How does a protein grip a surface where exposed aromatic rings sit among charged side chains? Rings favor nonpolar cover, while charges need water or a polar partner. That is the problem on this cold-shock protein from Pseudomonadota, and the binder is a nanobody. Every structure and binding outcome here is computed, and none was measured.

Target: MFAGIEPEPVIEEEPVDQQPQSDKPVGANNGVVKWFSTDKGYGFIQDDDGSEVFVHFRSIVGEGRRILREGQNVTFDVVTSDKGPQADNVRGA

Starting nanobody: QVKLEESGGGLVQAGGSLRLSCAASGSFSDGDLMGWFRQAPGKEREFVADILVFVDITYYADSVKGRFTIYRDNYKNTVYLQMNSLKPEDTAVYYCNAFNFDKDASYWGQGTQVTVSS

Folding the sequences together gives this model.
């Protein structure tokens, strides 16, 4: 609910998988979602390079309830945060 | 029932700094996610920053990255927004927001005005 108020939809009712919600290019990192908790709003991506990266739900490209599923392939960027590396610009691959 | 009390707004010159505070009280002991939104006249309310309280994972809107820092006090149910290098376009009413994922419930403060003059 709270997360769904802030970004306004660019496109209304397309039935497709994902709407392009960002001007950023597709991220250079590839990985697999290790887990994601909708009840806690964050998860973990296993980067193909062997490292693990936190994902805040807002880092997922899209609107409303942005969720990932265990085993989902993703592309993303890695950014520095106070708690270590975080994913940004996360998209299904 | 959660009550959110904001403070720290005011008038500041461009390039200046302010720190906003949001204290949560009442029956809500912990928000899972606490943060800030802002609304300028004639514009929609927009996300500024938030923090996942239990893990201290933060997220910032692109327009404020590198200038604003959100953090919390470990011993108080209070979240702060340190706003540096303020610009006239940061002028808005700033609203504290708390969200509980289990209850799917959102709580809002009354808002505090921030005005950045040229």
């Amino acid at each position: 609910m709270f997360a769904g108020i802030e970004p306004e939809p660019v496109i209304e009712e397309e039935p497709v998988d994902q709407q392009p919600q960002s001007d950023k290019p597709v991220g250079a990192n590839n990985g697999v979602v290790k887990w994601f908790s909708t009840d806690k709003g964050y998860g973990f991506i296993q980067d193909d390079d062997g490292s693990e990266v936190f994902v805040h739900f807002r880092s997922i490209v899209g609107e409303g309830r942005r969720i990932l599923r265990e085993g989902q392939n993703v592309t993303f960027d890695v950014v520095t945060s106070d708690k270590g590396p975080q994913a940004d610009n996360v998209r299904g691959a | 029932q959660v009550k959110l009390e904001e403070s720290g707004g005011g008038l500041v010159q461009a390039g200046g700094s302010l720190r906003l505070s949001c204290a949560a009280s009442g029956s809500f002991s912990d928000g899972d996610l606490m943060g800030w939104f802002r609304q300028a006249p004639g514009k929609e309310r927009e996300f500024v920053a938030d923090i996942l309280v239990f893990v201290d994972i933060t997220y910032y809107a692109d327009s404020v990255k590198g200038r604003f820092t959100i953090y919390r006090d470990n011993y108080k149910n209070t979240v702060y927004l340190q706003m540096n290098s303020l610009k006239p376009e940061d002028t808005a009413v700033y609203y504290c927001n708390a969200f509980n994922f289990d209850k799917d419930a959102s709580y809002w403060g009354q808002g505090t005005q921030v005005t950045v003059s040229s």

Numbering runs sequentially along each chain, not by an antibody scheme. Each variant is compared with the working design, the best so far, which begins as the starting nanobody.

## Positions 55 and 56

In the binder's CDR2 loop, V55 touches target Y42 and D56 touches target K83. Which direction does predicted binding move with V55L and D56Q?

Sharply downward. No reliable pose emerges. Leucine's shape or the loss of a negative charge beside the lysine could be responsible.

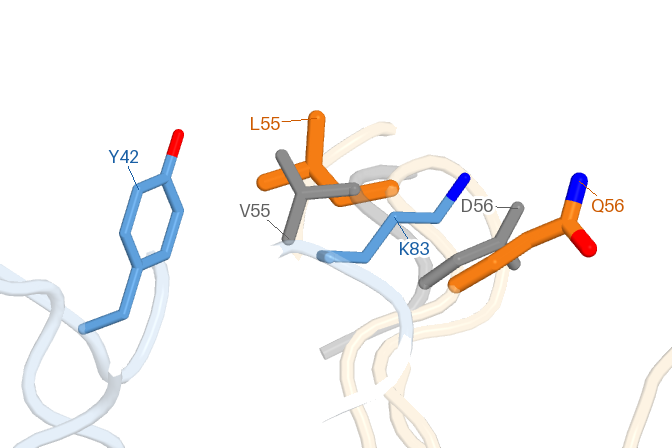
V55L and D56Q overlaid on the earlier pose near target Y42 and K83, with old side chains gray, new ones orange and target residues blue. Dashes in these pictures mark polar contacts in a single prediction; the text counts only contacts that most of the models share.

## Tyrosine at 101

Binder F101, in CDR3, lies against target D39, K40, G41 and F57. In what direction, if any, would F101Y move predicted binding?

Far downward, leaving no dependable pose. Tyrosine adds only a hydroxyl, so this spot may lack room or a partner for it.

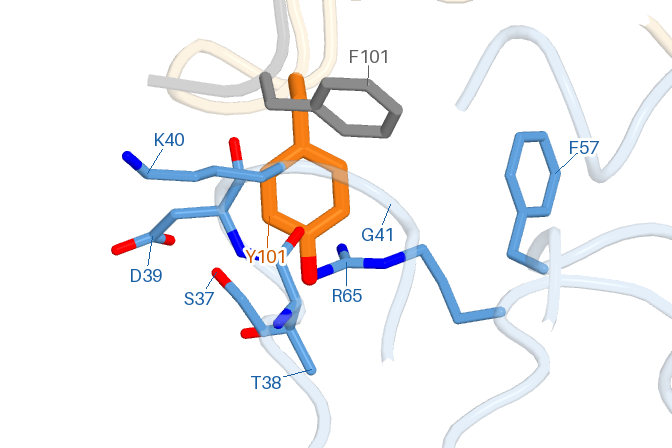
F101Y overlaid on the earlier pose near target D39, K40, G41 and F57.

## Arginine at 101

The same binder ring borders target D39 and K40. Will the target be bound less tightly after F101R?

Yes, much less tightly in the prediction, with no convincing pose. Arginine could pair with the aspartate, but probably replaces the ring's nonpolar packing poorly.

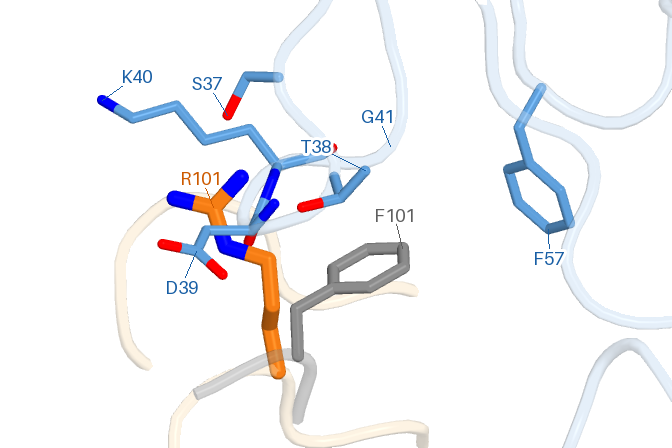
F101R overlaid on the earlier pose near target D39, K40 and F57.

## Position 102

Binder D102, in CDR3, sits near the like charge of target D39. Consider D102K. Does it raise, lower or preserve predicted binding?

It raises it, and D102K enters the working design. The pose shifts and the lysine rests against target D39. Relief of repulsion is the likely benefit.

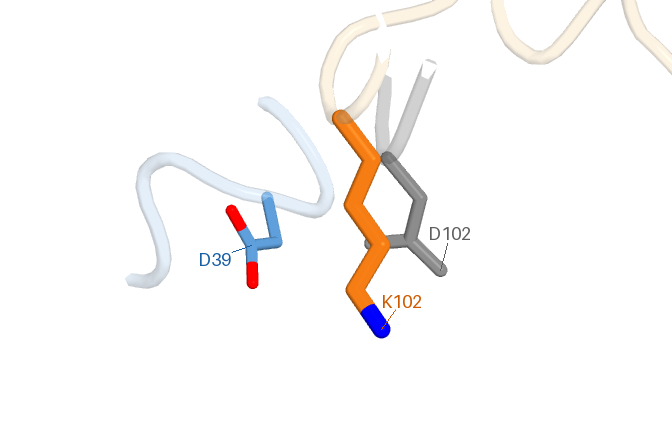
D102K beside target D39.

## Position 55

Binder V55 leans on target Y42. Would dropping V55I from the panel mean missing a better binder?

No, predicted binding declines. Isoleucine keeps target Y42, reaches F54 and hydrogen-bonds through its backbone to K83. However, the pose shifts and binder I57 loses target Y42 and H56, which may outweigh those additions.

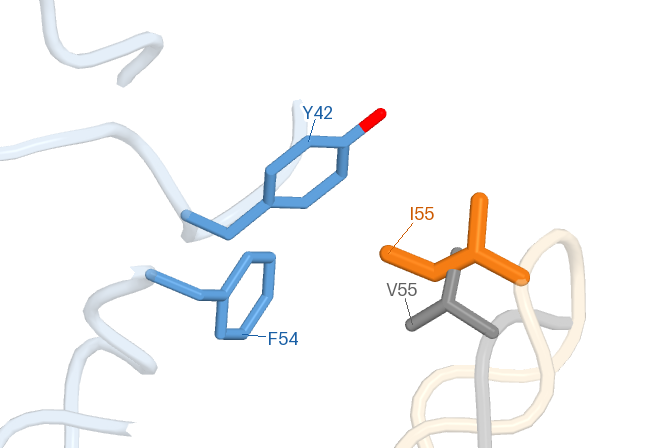
V55I beside target Y42 and F54.

## Positions 57 and 58

In CDR2, binder I57 touches target Y42, F54 and H56, while the backbone of binder T58 hydrogen-bonds to target Q86. Say we engineered in I57R and T58Q. Gain, loss or no real change?

A predicted gain, and both are carried forward. Arginine lies against target F54 and K83 and hydrogen-bonds to Q86 and the backbone of K83, G84 and P85. Glutamine keeps the old backbone bond. As the pose shifts, binder L52 and V55 reach target F54, and binder F101 bonds to target R65 through its backbone. Arginine plausibly suits this edge between ring and polar loop, though the changes are not tested apart.

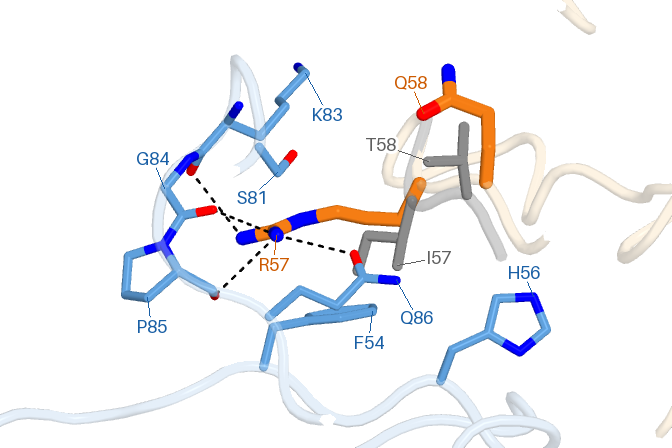
I57R and T58Q near target F54, K83, G84, P85 and Q86.

## Positions 33 and 104

Binder L33, in CDR1, touches target F57, and binder D104, in CDR3, now forms a salt bridge with target R65. Which way does predicted binding move with L33I and D104N?

Upward, so both join the working design. Isoleucine keeps target F57, and asparagine touches R65 without the salt bridge. Elsewhere, binder D32 pairs with target K40, binder F99 reaches target F57, and binder F101 reaches target F36. These may outweigh a few lost contacts, including binder R57's bond to target G84, but neither change can take sole credit.

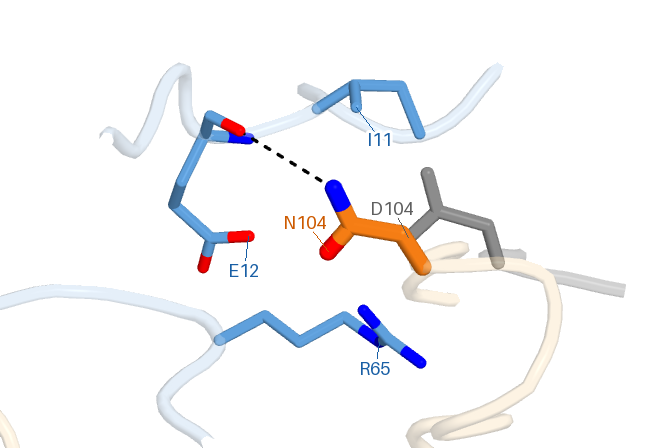
D104N near target R65, with the old binder laid onto the new pose.

## Position 50

Binder D50, in CDR2, hydrogen-bonds to target H56 and forms a salt bridge with target R58. Where, if anywhere, would D50N move predicted binding?

Steeply downward, with no trustworthy pose. Asparagine is similar in size but neutral, which suggests that the charge is important.

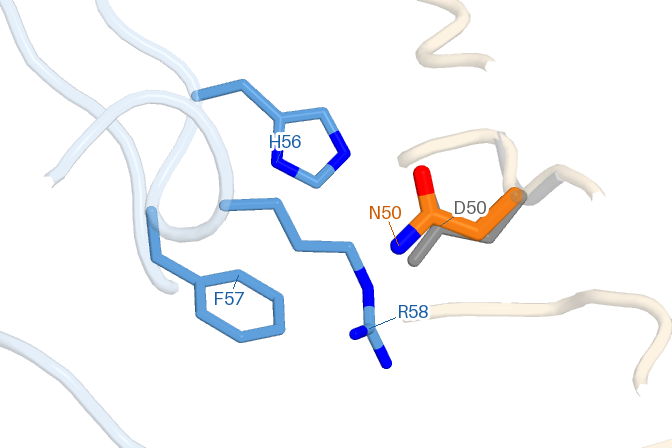
D50N overlaid on the earlier pose near target H56 and R58.

## Positions 55 and 58

Binder V55 now touches target Y42 and F54, and binder Q58's backbone bonds to target Q86. Will the target be bound less tightly after V55I and Q58T?

No, about equally tightly in the prediction, so the working design stands. Both positions keep their contacts, although binder D56 leaves target K83 and binder R57 loses hydrogen bonds. The contacts do not explain why this costs so little. V55I's earlier penalty may depend on its neighbors.

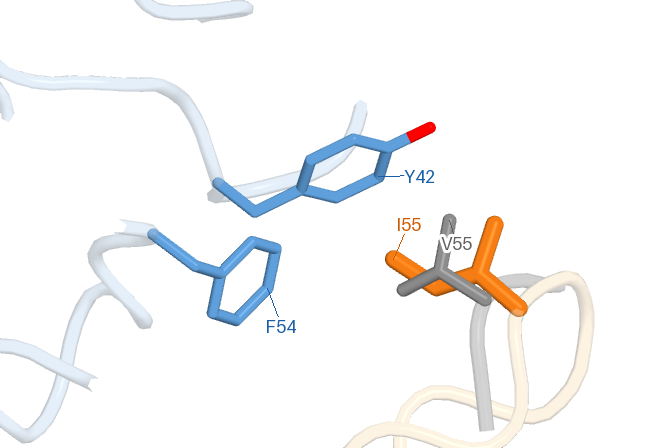
V55I beside target Y42 and F54.

## Positions 30 and 102

Binder D30, in CDR1, has no lasting target contact. Binder K102 touches target D39, and their backbones hydrogen-bond. Do D30T and K102H raise, lower or preserve predicted binding?

They preserve it and are not adopted. Threonine makes no lasting contact either, while histidine keeps lysine's contacts and adds a hydrogen bond to target D39. Since histidine is mostly neutral, avoiding a negative charge may matter more than supplying a positive one.

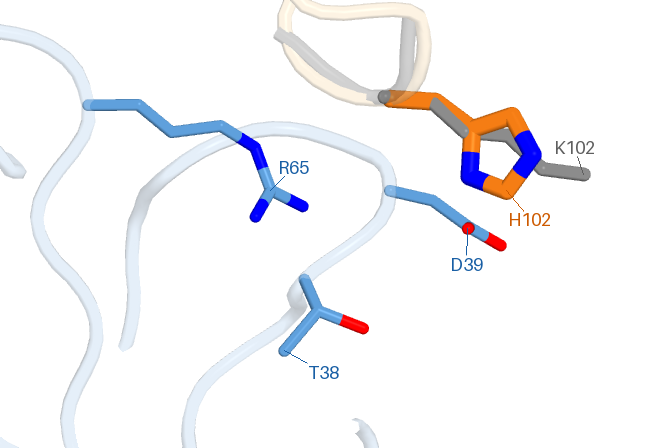
K102H near target T38, D39 and R65.

## Positions 57 and 101

Binder R57 engages target F54, K83 and Q86. Binder F101 now nestles among target F36, T38 through G41, F57, R65 and I67. Would skipping R57S with F101M mean missing a better binder?

No, predicted binding falls sharply and no reliable pose remains. Serine lacks arginine's reach and methionine lacks the flat ring, so either could be responsible.

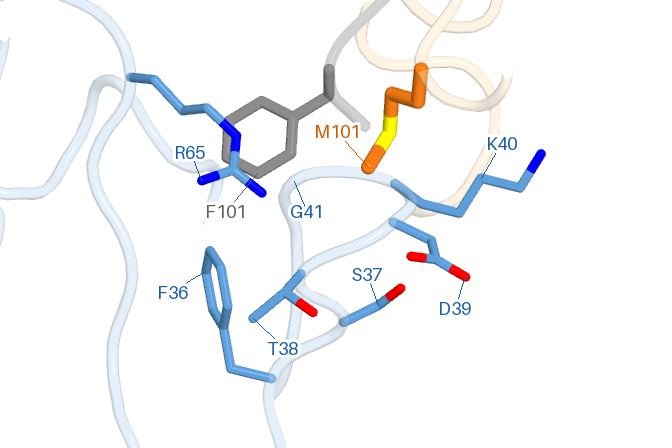
F101M overlaid on the earlier pose near target F36, K40 and R65.

## Positions 29 and 102

Binder S29, in CDR1, makes no stable target contact, and binder K102 adjoins target D39. Say we introduced S29F and K102H. Gain, loss or neither?

No real change is predicted, and neither is kept. The new ring finds no lasting partner, and histidine again adds a hydrogen bond to target D39 without apparent benefit.

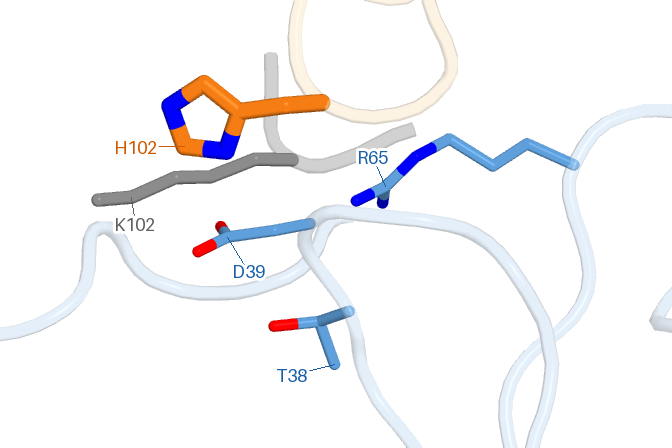
K102H beside target T38, D39 and R65.

## Position 57

Binder R57 touches target F54 and hydrogen-bonds to target Q86 and the K83 backbone. Which direction does predicted binding move with R57L?

Downward. Leucine touches target F54, H56 and Q86, but its side chain cannot hydrogen-bond. The pose shifts, binder L52 and V55 leave target F54, and binder D32 loses target K40. Arginine's polar tip probably helps hold the wider interface in register.

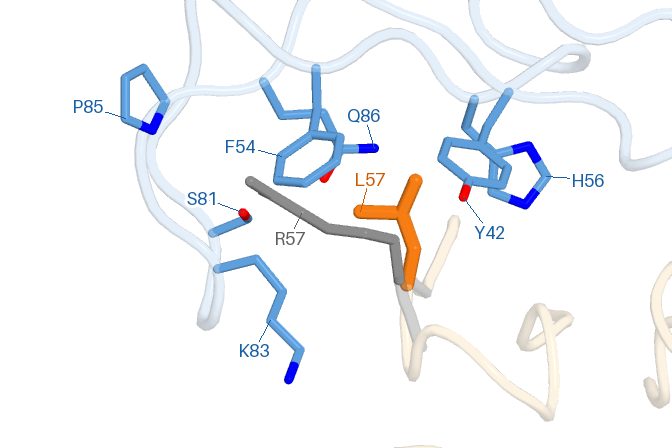
R57L near target F54, H56, K83 and Q86.

## Positions 50 and 104

Binder D50 engages target H56 and R58, while binder N104 touches target R65. In what direction, if any, would D50S and N104Y move predicted binding?

Far downward, without a credible pose. Given D50N, losing the charge could be explanation enough, so tyrosine's own effect is unknown.

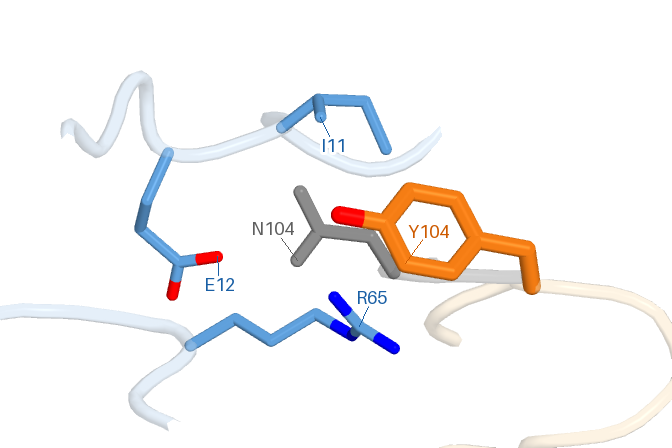
N104Y overlaid on the earlier pose near target I11, E12 and R65.

## Positions 32 and 101

Binder D32, in CDR1, pairs with target K40, and binder F101 fills the niche by target F36 and F57. Will binding be less tight after D32L and F101L?

Yes, it is predicted to weaken. The salt bridge disappears and the pose shifts. Binder L101 keeps target F36, T38, F57, I67 and the backbone bond to R65, but loses D39 through G41. Leucine seems to fill the niche only partly, though either change may contribute.

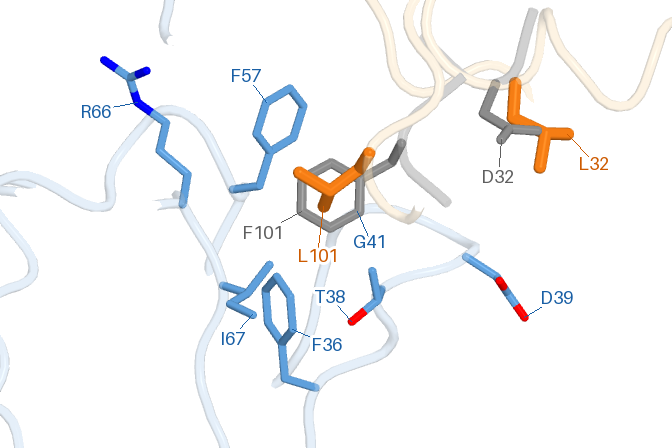
F101L and D32L near target F36, T38, F57 and I67.

## Position 53

Binder V53 sits in CDR2 without persistently touching the target. Consider V53I. Does it raise, lower or preserve predicted binding?

It preserves it, and the working design stays. Isoleucine also makes no lasting contact, so its extra carbon probably has nothing to grip.

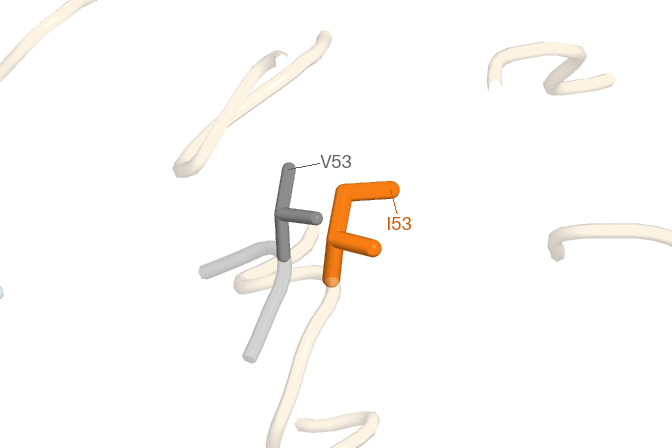
V53I, with no target residue close enough to draw.

## Positions 50 and 101

Binder D50 pairs with target R58, and binder F101 meets target F36 and F57. Would leaving out D50Y with F101N mean missing a better binder?

No, predicted binding drops steeply, with no dependable pose. The variant removes both a charge pair and a well-packed ring, and either loss might suffice.

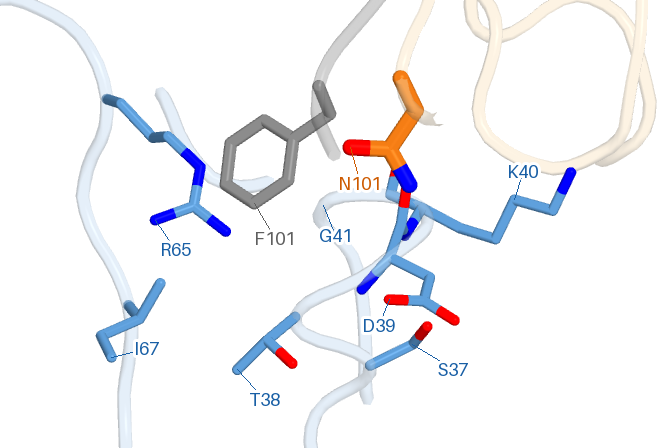
F101N overlaid on the earlier pose near target D39, K40, R65 and I67.

## What the target asks of a binder

The best design carries L33I, I57R, T58Q, D102K and D104N. It is predicted to bind far better than the start, with a confidently modelled interface.

Final nanobody: QVKLEESGGGLVQAGGSLRLSCAASGSFSDGDIMGWFRQAPGKEREFVADILVFVDRQYYADSVKGRFTIYRDNYKNTVYLQMNSLKPEDTAVYYCNAFNFKKNASYWGQGTQVTVSS

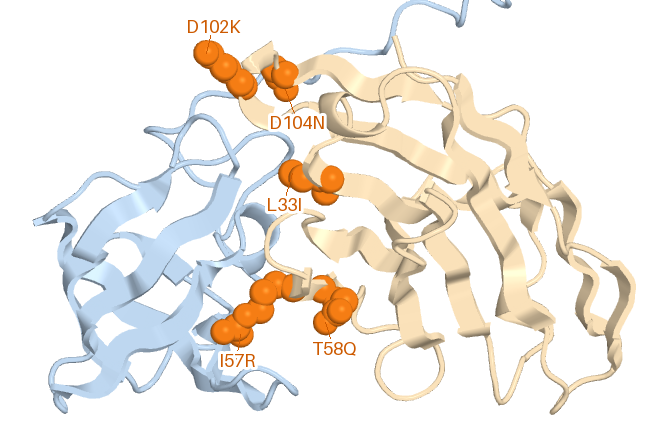
The whole final complex, with the target pale blue, the binder pale orange and side chains that differ from the start as orange spheres.

The predictions favor aspartate at binder position 50, facing target H56 and R58, and phenylalanine at 101, beside target F36 and F57. Every variant replacing either does worse, and D50N, F101Y and F101R each do so alone. At binder position 57 they favor arginine, which can both cover target F54 and hydrogen-bond around K83 and Q86.

Around these anchors, the model places nonpolar binder residues on target rings: I33 and F99 on F57, and L52 and V55 on Y42 and F54. Binder D32 pairs with target K40. At binder position 102, lysine or histidine suits target D39, and aspartate is best avoided. Extra bulk at 55 brings no predicted gain, nor do the changes tried at 29, 30 and 53, which lack lasting target contact.